User: The target is the formate hydrogenlyase regulatory protein HycA from Enterobacterales.

Target sequence: MSTINEVTSQADYIAAQRSRLSAQWQAYHRTLINGITHSKIIHNHELICGHNHDARFLLFDHFMIRIQLNDDFYSRDICYCINVATPDQAERLLPFAHATLDENGTIDGSVNNRDTQAVTEHYLMKISVIYQCLFNSMHDNHSAHKELEKIILNR

Starting minibinder: MKSVELNGKTYFAGPLEILDGELVRVRFFLEDGSKSYEVIFFLDDLEAAGMTAEEIFERAIEILRRRQ

All structures and binding effects here, however plausible, are computed rather than measured.

The first design mutates the binder with L19M/D20E/R25F. L19 grazes target L47, D20 contacts target G50 and H51, and R25 pairs with target E46 and hydrogen-bonds to L47's backbone. What happens?

Model: Predicted binding is reduced, so the starting binder remains the reference. The variant has no reliable placement, but phenylalanine cannot reproduce R25's polar bonds, which may contribute.

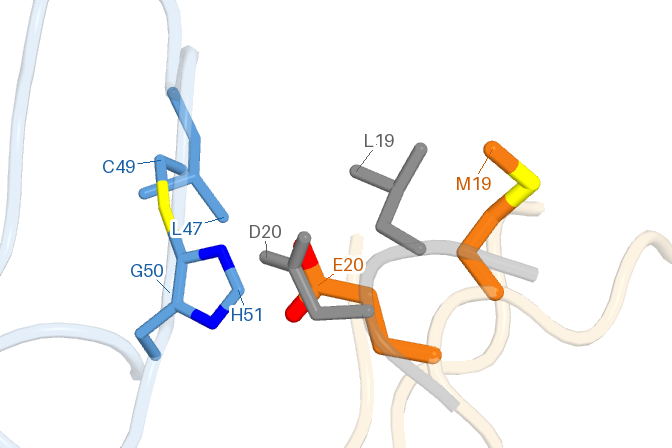
Binder D20E/L19M near target L47, C49, G50 and H51, with old side chains gray, new ones orange and target residues blue. In every panel, a dashed line is a polar contact in that particular model; the discussion ignores those that don't recur across predictions.

User: What about D45E/R67K? D45 forms a salt bridge with target R30. R67 hydrogen-bonds to the target's T37 backbone and lies against its H38, S39 and K40.

Model: Predicted affinity increases, making this the reference. E45 keeps the bridge and also rests against R30, perhaps thanks to its extra methylene. K67 retains arginine's contacts except K40.

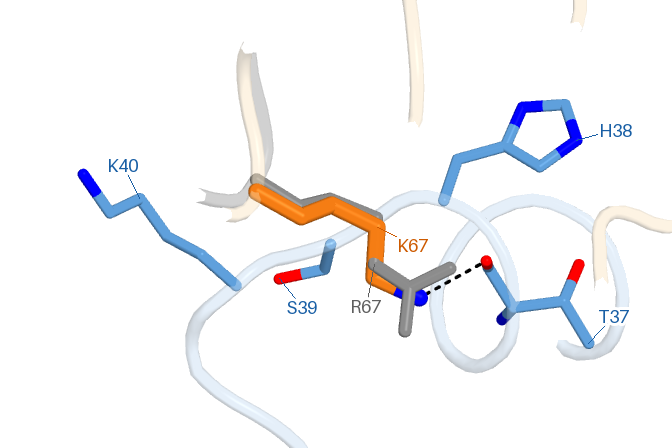
Binder R67K beside target T37, H38, S39 and K40.

User: And F29Y/K67R? F29 has no stable target contact, while K67 meets target T37, H38 and S39.

Model: It comes out behind in the prediction. Y29 makes no lasting contact and R67 regains target K40, so the contacts do not explain the loss.

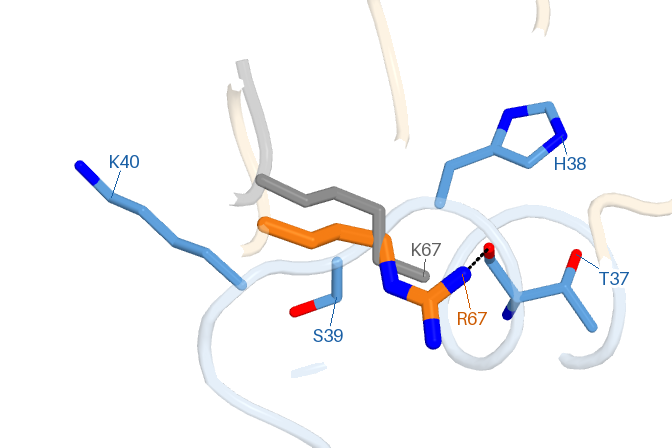
Binder K67R beside target T37, H38, S39 and K40.

User: F42R/K67R pairs that lysine swap with a change at F42, which sits against the target helix at R30, I33 and N34.

Model: Computed binding goes down sharply, with no dependable pose. R42 would bring positive charge near target R30 and remove a ring from I33, a plausible cost.

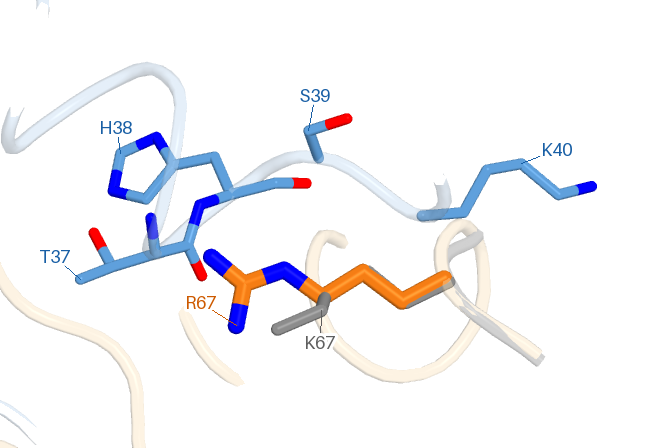
Binder K67R, overlaid on the reference pose, near target T37 through K40.

User: How does I40V/I63V fare? Strand residue I40 touches target I33, T37 and L47, with a backbone hydrogen bond to H38. Helix residue I63 also touches target H38.

Model: It is more likely to bind, by the model, and becomes the reference. The valines keep those contacts except I33. Binder E38 also stops crowding the like-charged target E46, so smaller side chains may let the binder settle more comfortably.

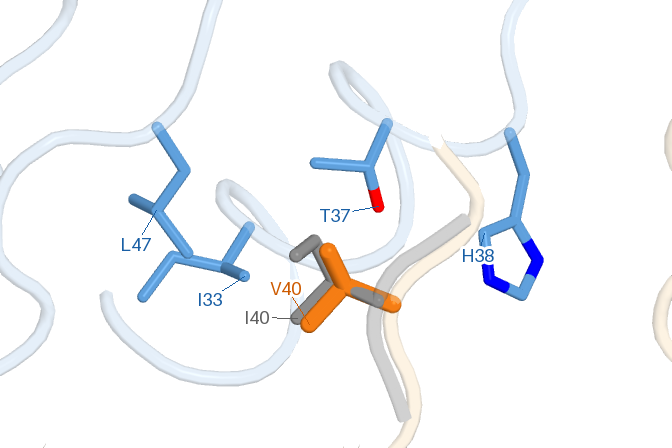
Binder I40V among target I33, T37, H38 and L47.

User: Next is K67E/Q68I. K67 bonds to the target's T37 backbone and touches its H38. Q68 has no regular partner.

Model: Predicted affinity decreases greatly, and the placement is uncertain. Glutamate cannot donate lysine's hydrogen bond to a backbone carbonyl, which may matter.

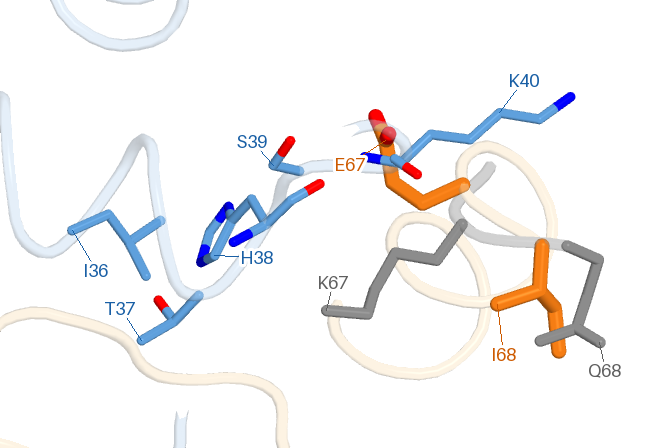
Binder K67E/Q68I, overlaid on the reference pose, near target I36 through K40.

User: What of R25N/E38D/F42L? R25 and E38 bond to the target's L47 backbone, E38 touches its E46, and F42 covers its helix.

Model: This falls far behind in the prediction, without a trustworthy pose. The shorter side chains may fail to reach their partners.

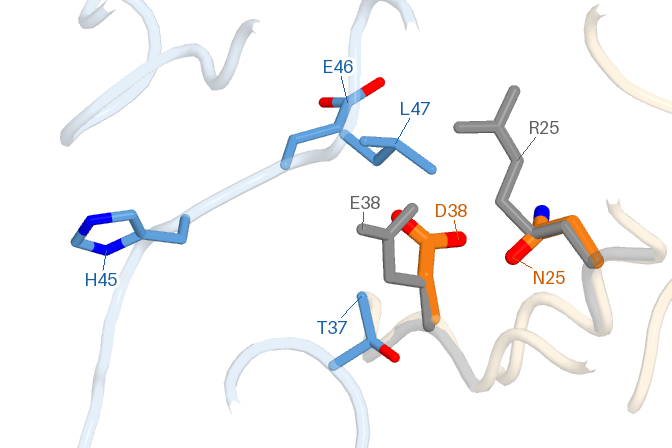
Binder E38D/R25N, overlaid on the reference pose, near target T37, H45, E46 and L47.

User: And L23Q/D44Q/K67Q? On the target, L23 touches G50, D44 pairs with R30, and K67 meets T37 and H38.

Model: Predicted binding is greatly reduced, and no clear arrangement emerges. Losing a hydrophobic contact and a salt bridge could both hurt.

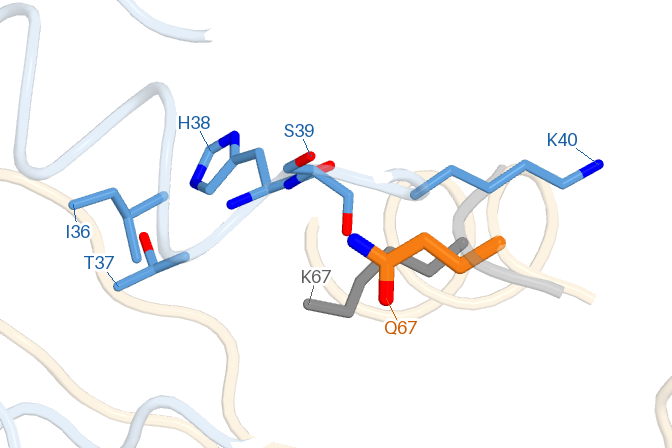
Binder K67Q, overlaid on the reference pose, near target I36 through K40.

User: Y37H/F57Y changes a strand residue and a helix residue of the binder, neither in sustained contact with the target.

Model: Computed binding goes up, and both mutations join the reference. Neither new residue steadily touches the target. Binder K35 gains a salt bridge with target E46, though binder E38 again approaches that like charge. The benefit is presumably indirect.

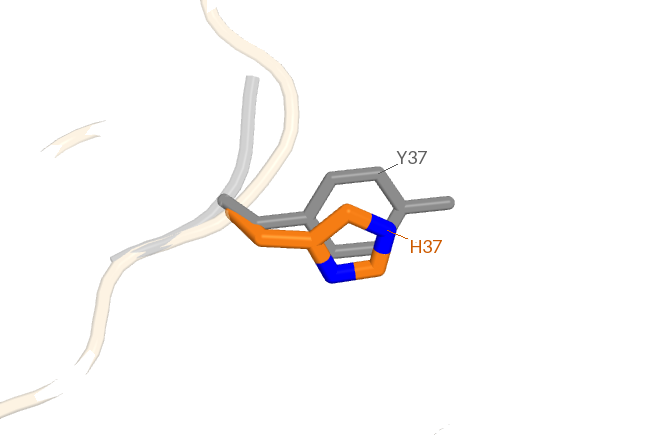
Binder Y37H, with no target residue close enough to draw.

User: What about D20S/F42Y/V63Y? On the target, D20 meets G50 and H51, F42 covers R30, I33 and N34, and V63 touches H38.

Model: It is far less likely to bind, by the model, and cannot be placed reliably. Either tyrosine might crowd the target helix.

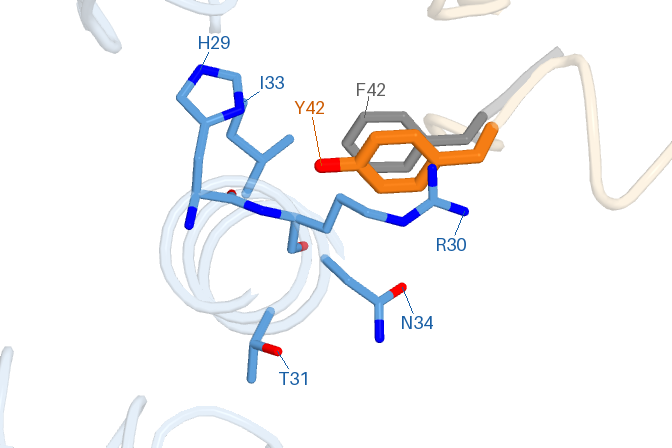
Binder F42Y near target H29, R30, T31, I33 and N34.

User: And V39Y/F42Q? V39 leans on target H38, and F42 on target R30, I33 and N34.

Model: Predicted affinity decreases steeply, leaving the contacts uncertain. Glutamine lacks the ring's hydrophobic face, and tyrosine may be too bulky beside H38.

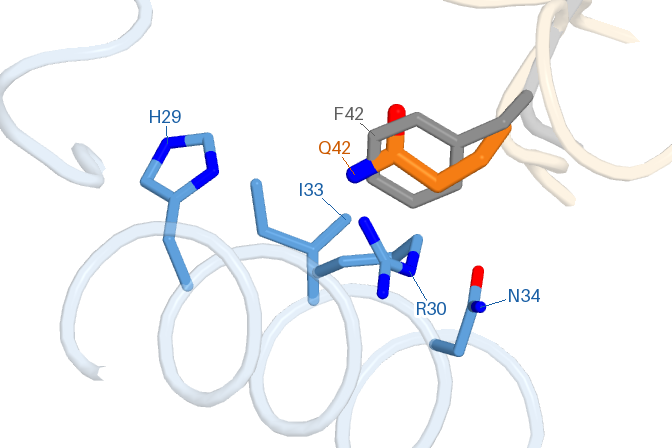
Binder F42Q near target H29, R30, I33 and N34.

User: R25T/V40A/F42R changes F42 again, along with R25, bonded to the target's L47 backbone, and V40, against its T37 and L47.

Model: Computed binding drops a long way, with no convincing pose. Weakened contacts along both the target's helix and its strand could be responsible.

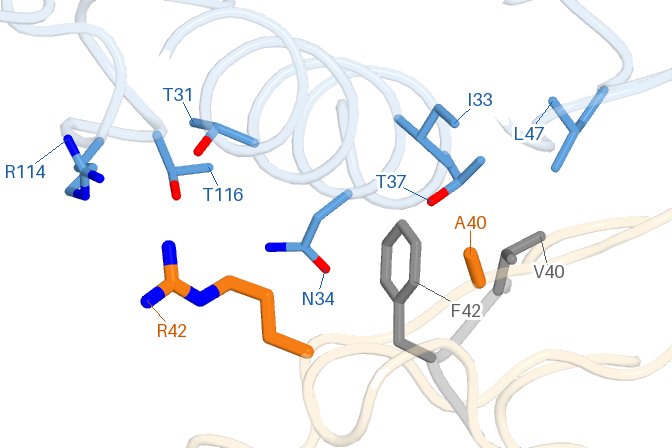
Binder V40A/F42R with target residues including I33, N34, T37 and L47.

User: How about V39R/F41Y? Both original strand residues touch target H38.

Model: The prediction puts it far behind, with its position unresolved. H38 may prefer nonpolar neighbors to an added charge and hydroxyl.

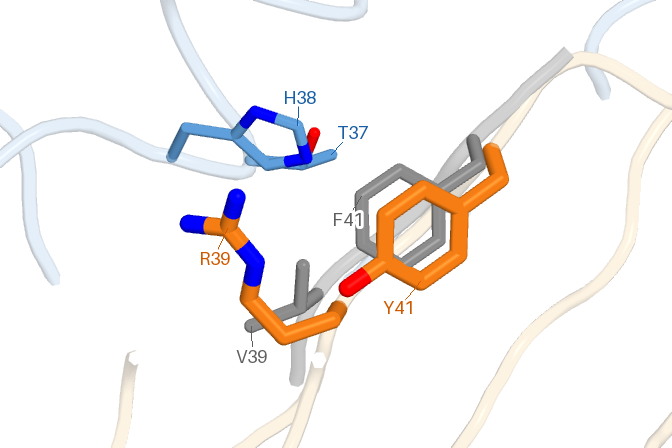
Binder V39R/F41Y beside target T37 and H38.

User: Next is V40A/E45Q/R66W. On the target, V40 touches T37 and L47, E45 pairs with R30, and R66 grazes K40.

Model: Predicted binding is reduced. A40 keeps its backbone bond but loses L47, and neutral Q45 only brushes R30. These losses seem to outweigh new packing by binder W66, L19 and D20 on target K40, L47 and C49, respectively.

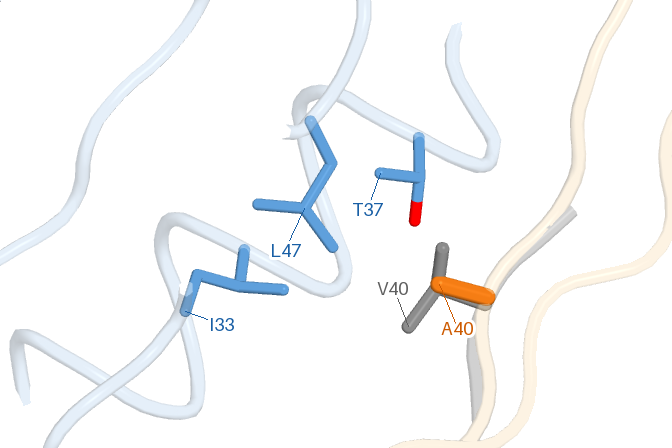
Binder V40A near target I33, T37 and L47.

User: What does E45D/K67R do? E45 bridges to target R30, and K67 meets target T37 and H38.

Model: Predicted affinity decreases sharply. D45 keeps the bridge and R67 adds target S39, while binder V39 loses target H38. That hardly explains so large a drop, but the direction matches the earlier gain from the opposite swaps.

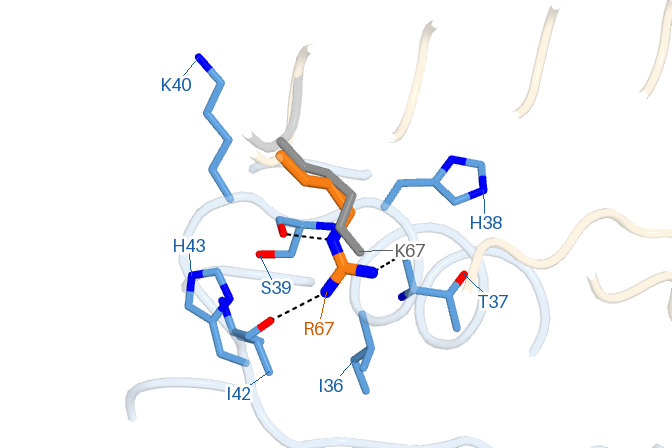
Binder K67R with target residues including T37, H38, S39 and K40.

User: And V40Y/D44W? V40 nestles against target T37 and L47, and D44 pairs with target R30.

Model: By the model, binding is much less likely, and no pose is secure. Tyrosine may overfill valine's space, while tryptophan forfeits the salt bridge.

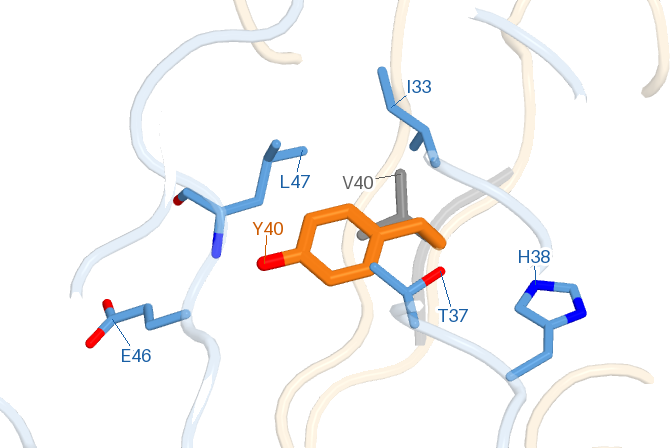
Binder V40Y, overlaid on the reference pose, near target I33, T37, H38, E46 and L47.

User: What about R25K/F42L? R25 bonds to the target's L47 backbone, and F42 covers its R30, I33 and N34.

Model: Computed binding goes down heavily, without a settled placement. Charge and hydrophobicity are conserved, so arginine's reach or phenylalanine's flat shape may matter.

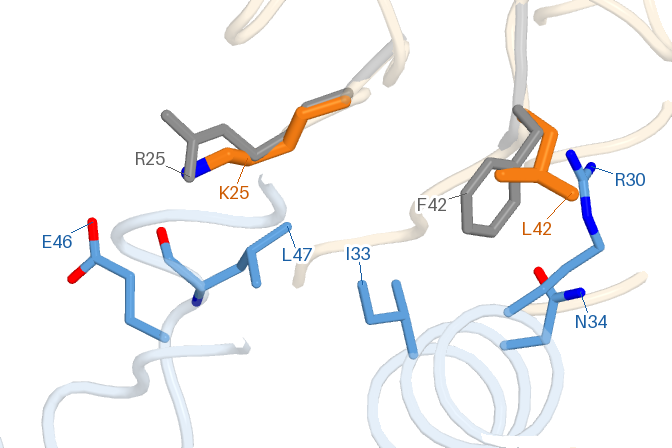
Binder F42L/R25K, overlaid on the reference pose, near target R30, I33, N34, E46 and L47.

User: How does L19A/D20P/R66A fare? L19 and R66 graze target L47 and K40, respectively. Loop residue D20 bonds to the target's G50 backbone and touches its H51.

Model: It comes out ahead in the prediction and becomes the reference. P20 rests on target C49 and makes a backbone-to-backbone hydrogen bond with G50, while binder L23 gains target L47. The alanines still just skim their neighbors. Proline may stiffen the loop usefully, though its effect is not isolated.

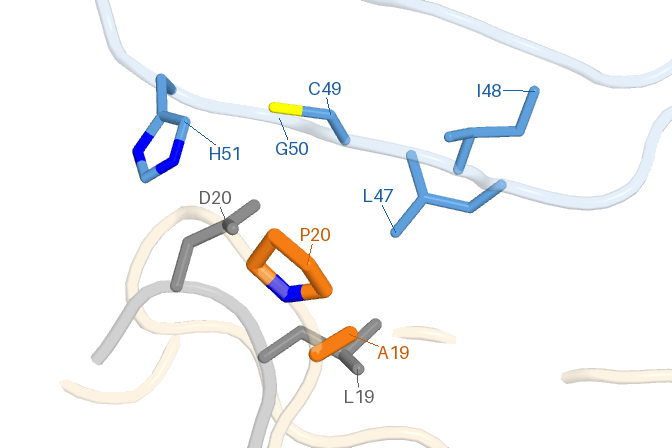
Binder D20P/L19A along target L47 through H51.

User: And R25K/F42R/K67E? On the target, R25 bonds to the L47 backbone, F42 covers the helix, and K67 touches H38 and bonds to the T37 and S39 backbones.

Model: Predicted binding is severely reduced, with no credible pose. R42 may repel target R30, and E67 cannot donate lysine's hydrogen bonds.

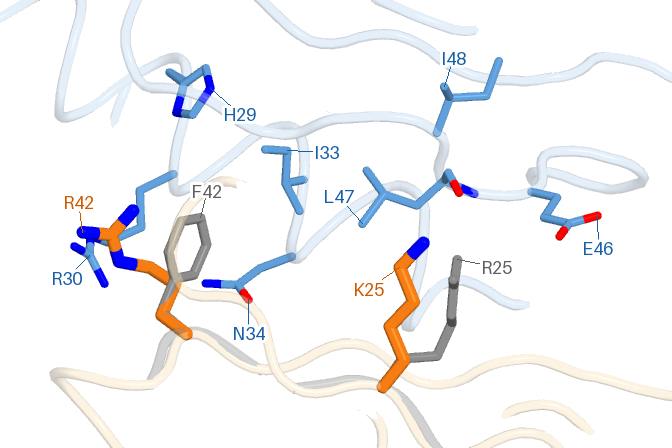
Binder F42R/R25K, overlaid on the reference pose, with target residues including R30, I33, N34, E46 and L47.

User: Which design is best overall, and what does this target want?

Model: The best carries L19A/D20P/Y37H/I40V/D45E/F57Y/I63V/R66A/R67K. Its predicted binding is greatly improved over the start, and its interface is modelled with confidence.

Final sequence: MKSVELNGKTYFAGPLEIAPGELVRVRFFLEDGSKSHEVVFFLDELEAAGMTAEEIYERAIEVLRAKQ

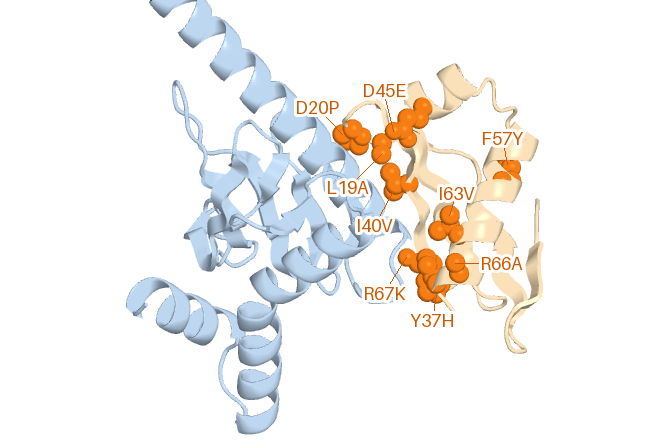
The final complex, with the target pale blue, the binder pale orange and side chains that differ from the start as orange spheres.

Along the target helix, the predictions favor binder F42 against R30, I33 and N34, with acidic D44 and E45 pairing with R30. They favor a medium-sized hydrophobic residue, V40, against target T37 and L47, and nonpolar V39, F41 and V63 around target H38. Binder K67 donates hydrogen bonds to the target backbone at T37 and S39.

Along the target's strand and following loop, they favor nonpolar P20 and L23 from the binder, with R25 and E38 bonding to the target's L47 backbone and positive R27 and K35 pairing with its E46. K35 also reaches target D61.

The predictions disfavor designs that replace binder F42 or R25, put alanine or tyrosine at position 40, enlarge V39, neutralize D44 or E45, or exchange K67 for arginine, glutamine or glutamate. Each of these changes comes with other mutations, so its individual cost remains an inference.